The target is the transcriptional regulator MraZ from Acetobacteraceae.

Target sequence: MTQFLGTHKGKLDKKGRISVPAQFRAVLEALGTADIVLFPSFRHPCIEAWPAPAFAALSAGHTRLDVFSDASDNLAAALFATAHPARPDGEGRLVLPEDLVAEAGLSEAVSFIGANQCFQIWDTERALAHIRDARARARDFRLTLPSPGRSDGEAR

Starting nanobody, numbered sequentially along the chain: QVQLQESGGGLVQAGGSLRLSCTASGRTDEIAAMGWFRQAPGKDREFVAAINWVTGYTDNAGSVKGRFTISRDNAKNTVYLQMNSLKPEDTAVYYCAASTYYYLRIEELYAYWGQGTQVTVSS

A model of the two together, with the target as the first chain:
Amino acid sequence: MTQFLGTHKGKLDKKGRISVPAQFRAVLEALGTADIVLFPSFRHPCIEAWPAPAFAALSAGHTRLDVFSDASDNLAAALFATAHPARPDGEGRLVLPEDLVAEAGLSEAVSFIGANQCFQIWDTERALAHIRDARARARDFRLTLPSPGRSDGEAR
Amino acid sequence: QVQLQESGGGLVQAGGSLRLSCTASGRTDEIAAMGWFRQAPGKDREFVAAINWVTGYTDNAGSVKGRFTISRDNAKNTVYLQMNSLKPEDTAVYYCAASTYYYLRIEELYAYWGQGTQVTVSS
């Protein structure tokens, strides 16, 4: 499994450490890396956690990510200045910088949300509200996943 | 659409204090950050202070550190800038701004701007 999926509850200890969920550590192993880049989310009140290769691809501008497609050079520079390289220890624990914890409003109860190529670290109450809001919006708009091999051939 | 209304500017002697207010109206449910920028005559507009609307985290420019305090009242959709120990170099037009993004210092991410309020600090 090379995708970060699902929501996992955890705790932030008094030393600023979290335990990366076993399922997410397995994804890092399948990707062949233990190196993570942490940074404050552009769009959400959370910490973004990206495998180092995925962050390199993001920062190189090879994808149409909203962070770089709508951003000035100042936004890119701010991202690099706030990015924190990290690696889980032998017990799967990760130290979160105090500034990131404060910016994301994290307390003792945290949740990990899988976001395919990366995962996010949230305050648990905000994570639950975010998921409820996302489900409500999806139901209201009847979101449809793309069908392979049929509609992708039409440019319009 | 978000509209921003500033108040509280004026003339004050050096060492004095002022409190600026900015109230947001309209589609305020998407606001992620509110803050203050200022522009002195002949200079570029610069970041002063901002607050993460959801978490309450604040960030202040180094030039105002320890003198200015940003705060919020979410029930009133209002942000405040308490300016203490004012200096003549604080003289500027102060602009309230709002963003739907959580990066506080990036001026280009602020889509909504007030008309500005003049602050003049006399020696």

Nothing here was tested at the bench, so all structures and effects on binding are computed predictions.

## Step 1: Y102E

Y102E, in the binder's CDR3, is predicted to destabilize the complex severely. The original tyrosine packs against the target's F42, R43, H44 and P45, and its backbone hydrogen-bonds to that of F42. Glutamate leaves no reliable pose to inspect. Its charge might seem to suit R43, but this loop probably needs the broad surface of a ring.

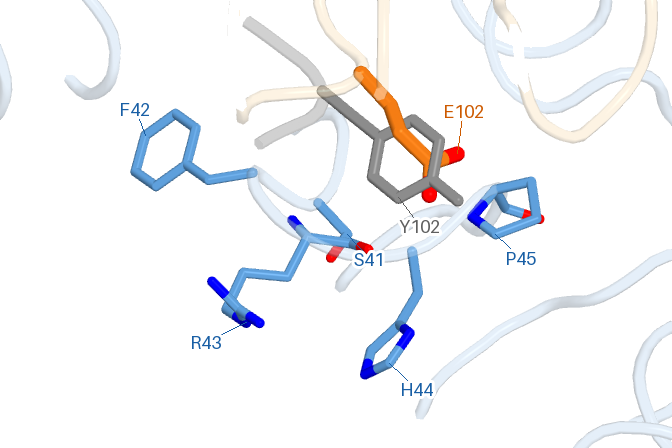
Y102E beside target residues S41 to P45, with the old side chain gray, the new one orange and the target blue. Each close-up shows one of several predicted models, with close polar atoms joined by dashes; a bond that most other predictions lack is treated as absent in the text.

## Step 2: Y103R

Y103R scores above the starting design and becomes the incumbent, the best design so far. Like tyrosine, arginine hydrogen-bonds to the backbone of the target's P40 and packs on P40 and F42. It trades contact with L75 for packing and a hydrogen bond at T82, while binder Y101 gains a hydrogen bond to target R43. A long, flexible side chain with several hydrogen-bond donors seems to suit this site.

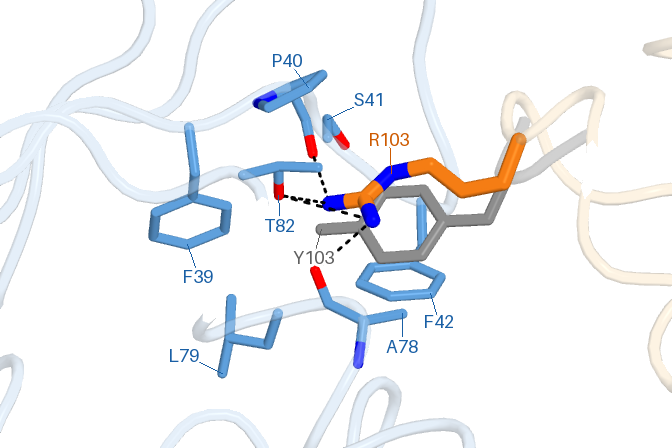
Y103R with target residues P40, F42, A78 and T82.

## Step 3: Y102V

The calculation strongly disfavors Y102V. Valine keeps the backbone hydrogen bond to the target's F42 and still touches R43 and H44, but no longer packs on F42 or P45. In CDR2, binder T55 also loses its hydrogen bond to target E103. A small hydrophobic group apparently cannot span the loop as tyrosine does.

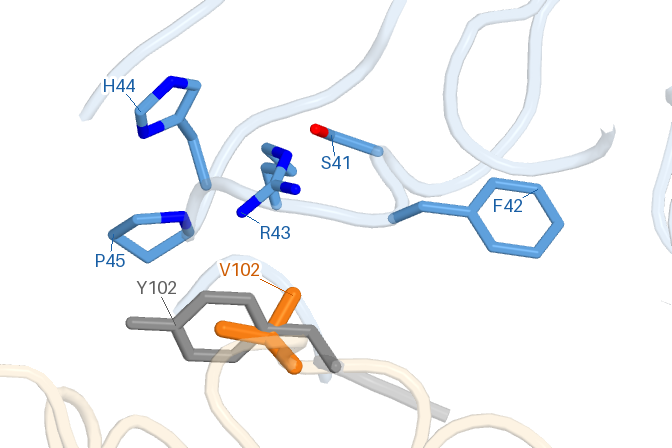
Y102V against the target loop from S41 to P45.

## Step 4: Y57W and Y102S

Together, Y57W and Y102S score far below the incumbent. In CDR2, tryptophan packs on the target's A102 and E103, just as tyrosine does. Serine keeps the backbone bond to target F42 and adds hydrogen bonds to the backbone of R43 and H44, but packs only on H44. That lost packing is the likelier cause, though the pairing prevents a firm attribution.

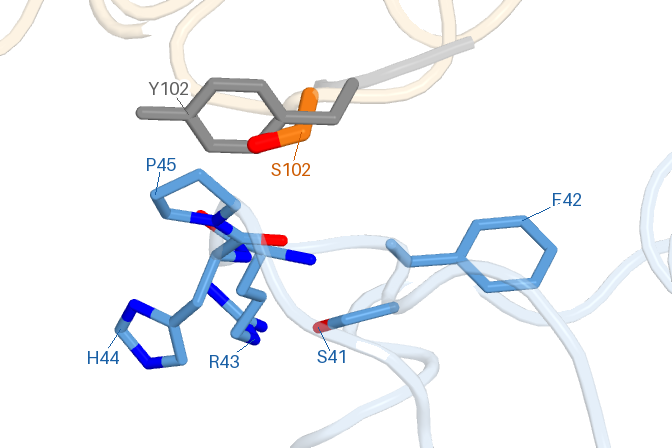
Y102S with target residues F42, R43, H44 and P45.

## Step 5: Y101F

Y101F scores about level with the incumbent and is not kept. Phenylalanine preserves this CDR3 position's packing on the target's F42 and R43 while giving up the hydrogen bond to R43. The tyrosine hydroxyl therefore seems to contribute little.

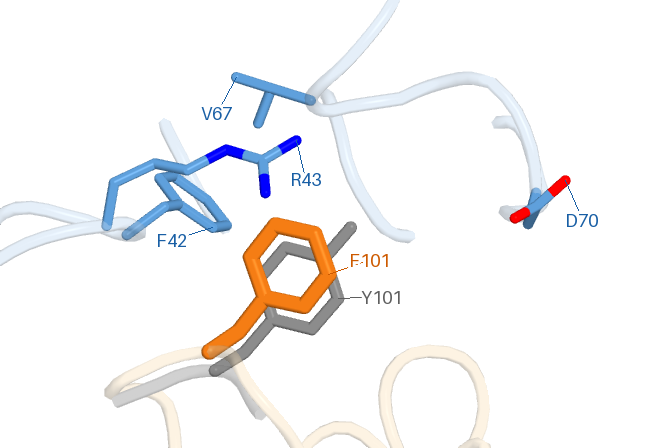
Y101F near target residues F42 and R43.

## Step 6: R103I

R103I is predicted to destabilize the complex. Isoleucine packs on the target's F42 and A78 but loses arginine's contacts with P40 and T82, hydrogen bonds included. Binder L109 also slips off F42. A short, nonpolar side chain probably lacks both the reach and the donors this site rewards.

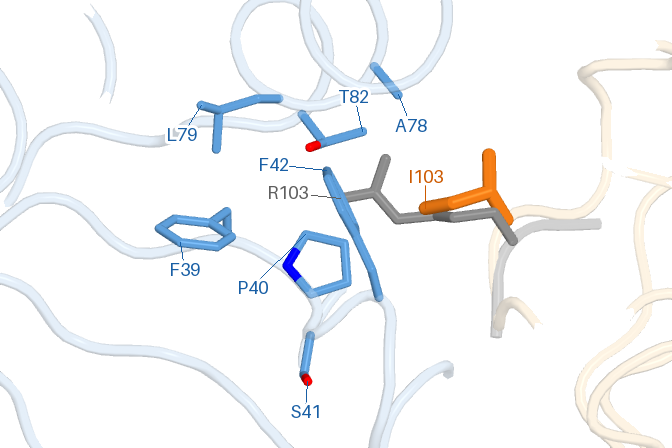
R103I among target residues P40, F42, A78 and T82.

## Step 7: Y101D

With Y101D, the design scores far below the incumbent. Tyrosine's packing on the target's F42 and R43 gives way to a complex that cannot be modelled with confidence. Since phenylalanine is tolerated here, the likely problem is replacing a nonpolar surface with a small charged group, even beside an arginine.

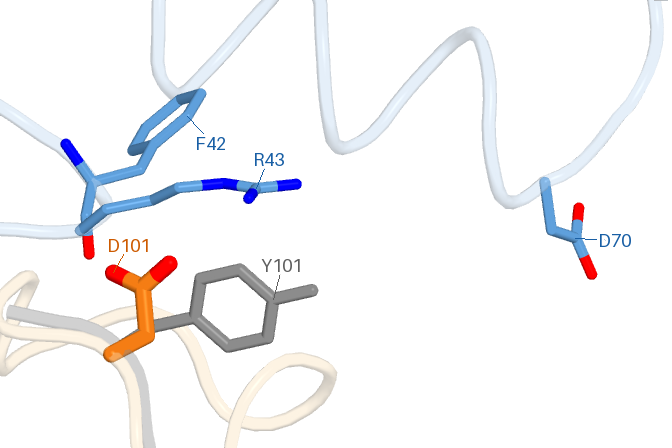
Y101D with target residues F42, R43 and D70.

## Step 8: V54M and Y102D

The combination of V54M and Y102D is heavily disfavored by the calculation. In the incumbent, CDR2's V54 rests on the target's P45 and R126, and Y102 covers F42 through P45. The variant has no dependable pose. Aspartate may repeat glutamate's trouble at 102, but methionine's share is unknown.

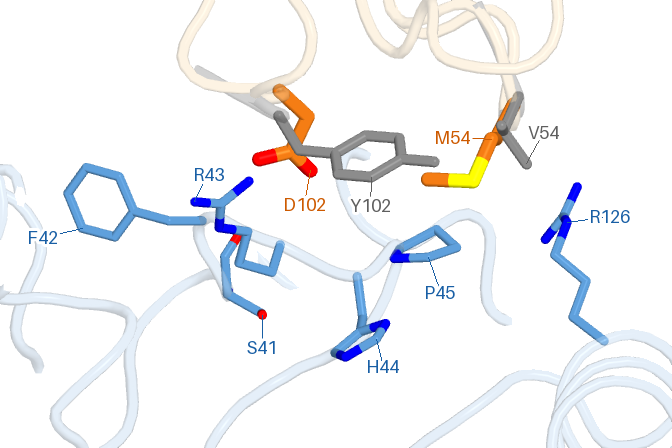
Y102D and V54M laid onto the earlier design's pose, with target residues S41 to P45 and R126.

## Step 9: L104Y

L104Y is predicted to stabilize the complex and joins Y103R in the incumbent. The CDR3 leucine makes no consistent contact with the target, whereas tyrosine packs on target E103 and hydrogen-bonds to it. Its longer, hydroxyl-tipped side chain seems to put an idle position to work. Nearby, binder R103 and I106 gain packing on target A78 and N74, respectively, while binder L109 leaves F42.

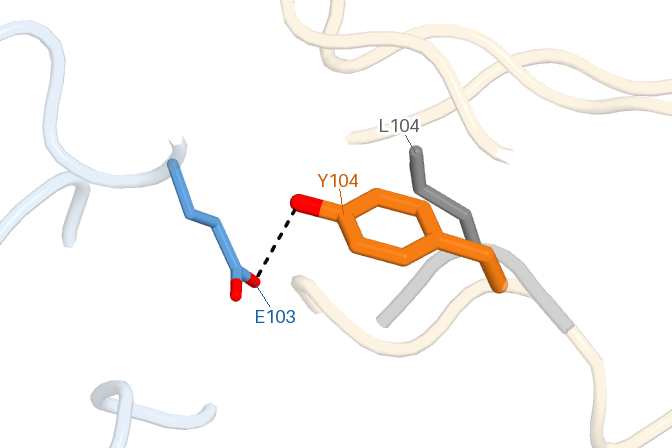
L104Y next to the target's E103.

## Step 10: V54I

The calculation is essentially indifferent to V54I, so valine stays. Both side chains pack on the target's P45 and R126. The extra carbon apparently fits but finds no new partner.

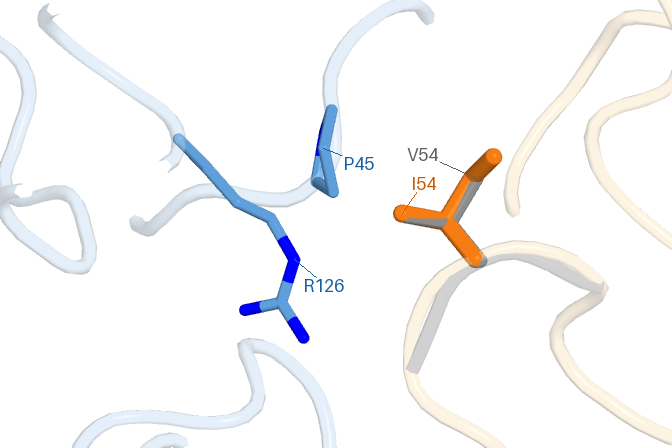
V54I with target residues P45 and R126.

## Step 11: Y57D

Y57D is predicted to destabilize the complex sharply. Tyrosine lies against A102 and E103 in a target helix, and with aspartate the binder's placement becomes uncertain. Losing the ring and bringing a negative charge toward the target's acidic D99 and E103 could both contribute.

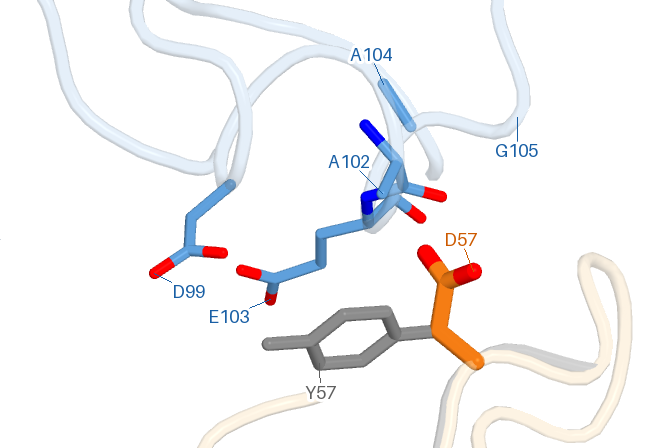
Y57D laid onto the earlier design's pose, near target residues D99, A102 and E103.

## Step 12: T55I

T55I scores well below the incumbent, a large drop. Threonine hydrogen-bonds to the backbone of the target's E103 and packs on A104 and G105. Isoleucine keeps that packing and adds P45, but the hydrogen bond disappears, as does the one from binder Y104 to target E103. A small hydroxyl-bearing residue seems worth more here than added hydrophobic contact.

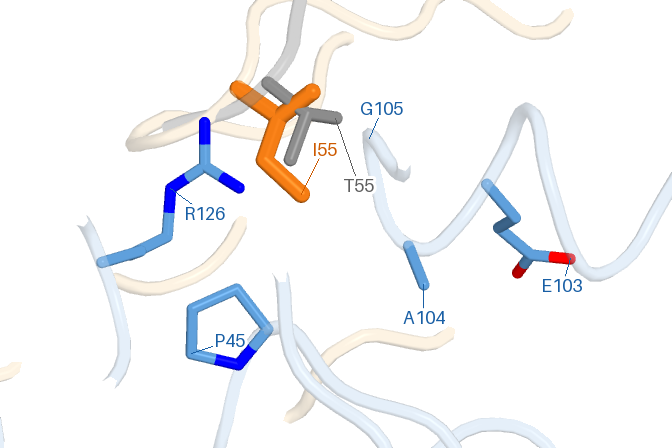
T55I with target residues P45, E103, A104 and G105.

## Step 13: Y102E

Y102E, now made in the design carrying Y103R and L104Y, is again strongly disfavored by the calculation. Tyrosine's hold on the target's F42 to P45 is replaced by no trustworthy pose. The new contacts on the same binder loop evidently cannot compensate.

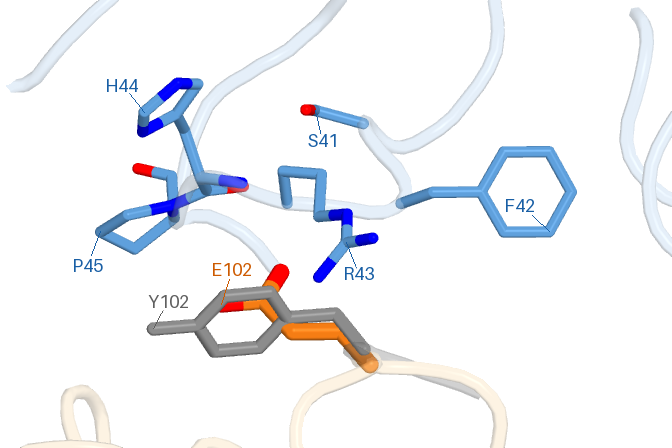
Y102E laid onto the earlier design's pose, beside target residues S41 to P45.

## Step 14: A33V and Y101I

A33V with Y101I scores above the incumbent, and both substitutions are carried forward. Position 33, in CDR1, has no lasting target contact as either alanine or valine. Isoleucine at 101 packs on the target's F42 and R43, as tyrosine does, so a ring appears optional there. Binder E108 loses its hydrogen bond to target N74. These contacts do not explain the gain, and neither substitution can be credited alone.

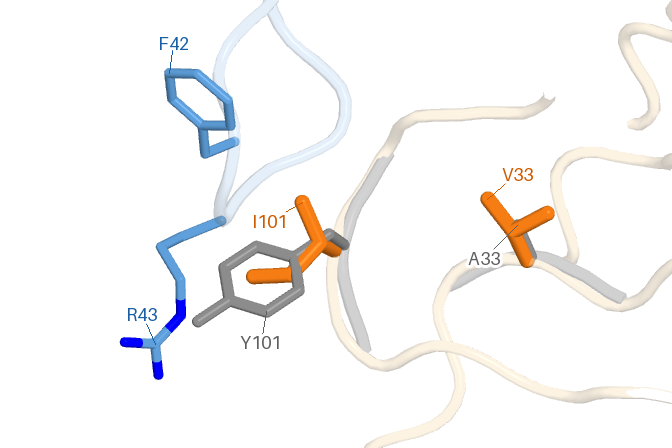
Y101I and A33V, with target residues F42 and R43.

## Step 15: R103L

The calculation disfavors R103L. In the incumbent, arginine hydrogen-bonds to the backbone of the target's P40 and A78 and packs on both, as well as on F42. Leucine retains only the packing on F42 and A78, and binder I106 loses contact with target A77 and A78. As with isoleucine, nonpolar contact seems a poor exchange for those hydrogen bonds.

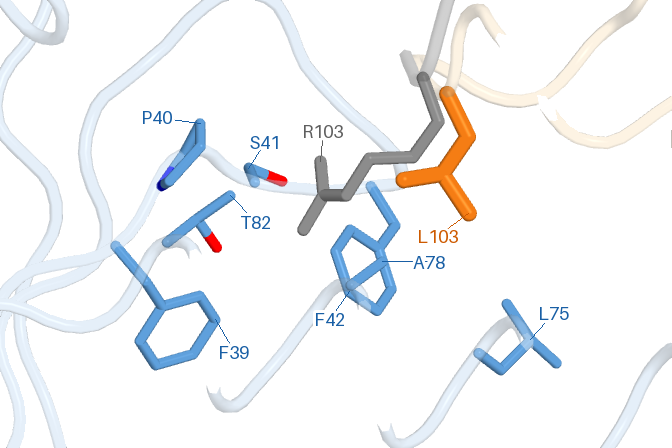
R103L among target residues P40, F42 and A78.

## Step 16: R103L and L109A

Pairing R103L with L109A also scores below the incumbent. Leucine at 103 packs on the target's F42 and L75, without arginine's hydrogen bonds. In CDR3, L109 only grazes target A78, and alanine makes no regular contact. Binder I101 loses target F42, and binder I106 loses A77 and A78. R103L is disfavored by itself, and trimming 109 does not rescue it.

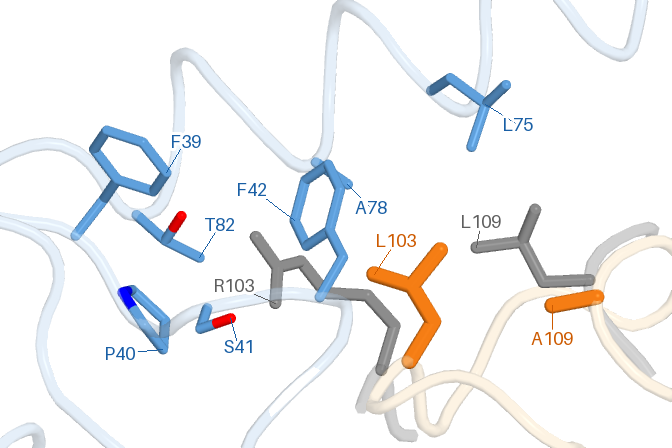
R103L and L109A, with target residues P40, F42, L75 and A78.

## What MraZ wants from a binder

The best design comes from step 14 and carries A33V, Y101I, Y103R and L104Y. It scores far above the starting nanobody, with a confidently predicted interface.

Final sequence: QVQLQESGGGLVQAGGSLRLSCTASGRTDEIAVMGWFRQAPGKDREFVAAINWVTGYTDNAGSVKGRFTISRDNAKNTVYLQMNSLKPEDTAVYYCAASTIYRYRIEELYAYWGQGTQVTVSS

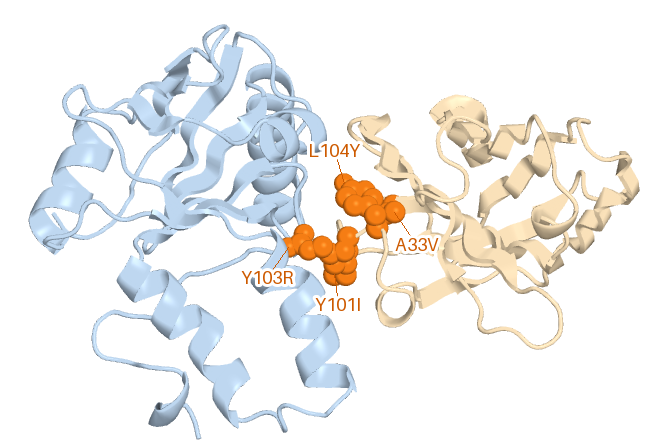
The whole final complex, with the target pale blue, the binder pale orange and side chains that differ from the start as orange spheres.

The predictions favor a CDR3 that covers the target's P40 to P45. Binder position 102 is best left as tyrosine, since every variant replacing it scores far lower. Position 101 takes a sizeable hydrophobic side chain against target F42 and R43, aromatic or not. At 103, the calculation prefers arginine, which reaches the backbone of target P40 and A78, while binder I106 packs on A77 and A78.

A second patch centers on the target's E103. Here the predictions favor the binder's Y104 for packing and a hydrogen bond, T55 for its bond to the target backbone, and Y57 for packing on the helix. Valine or isoleucine at binder position 54 serves equally against target P45 and R126.

The calculations argue against acidic residues at binder positions 57, 101 and 102, small side chains at 102, and purely nonpolar replacements for the hydrogen-bonding residues at 55 and 103.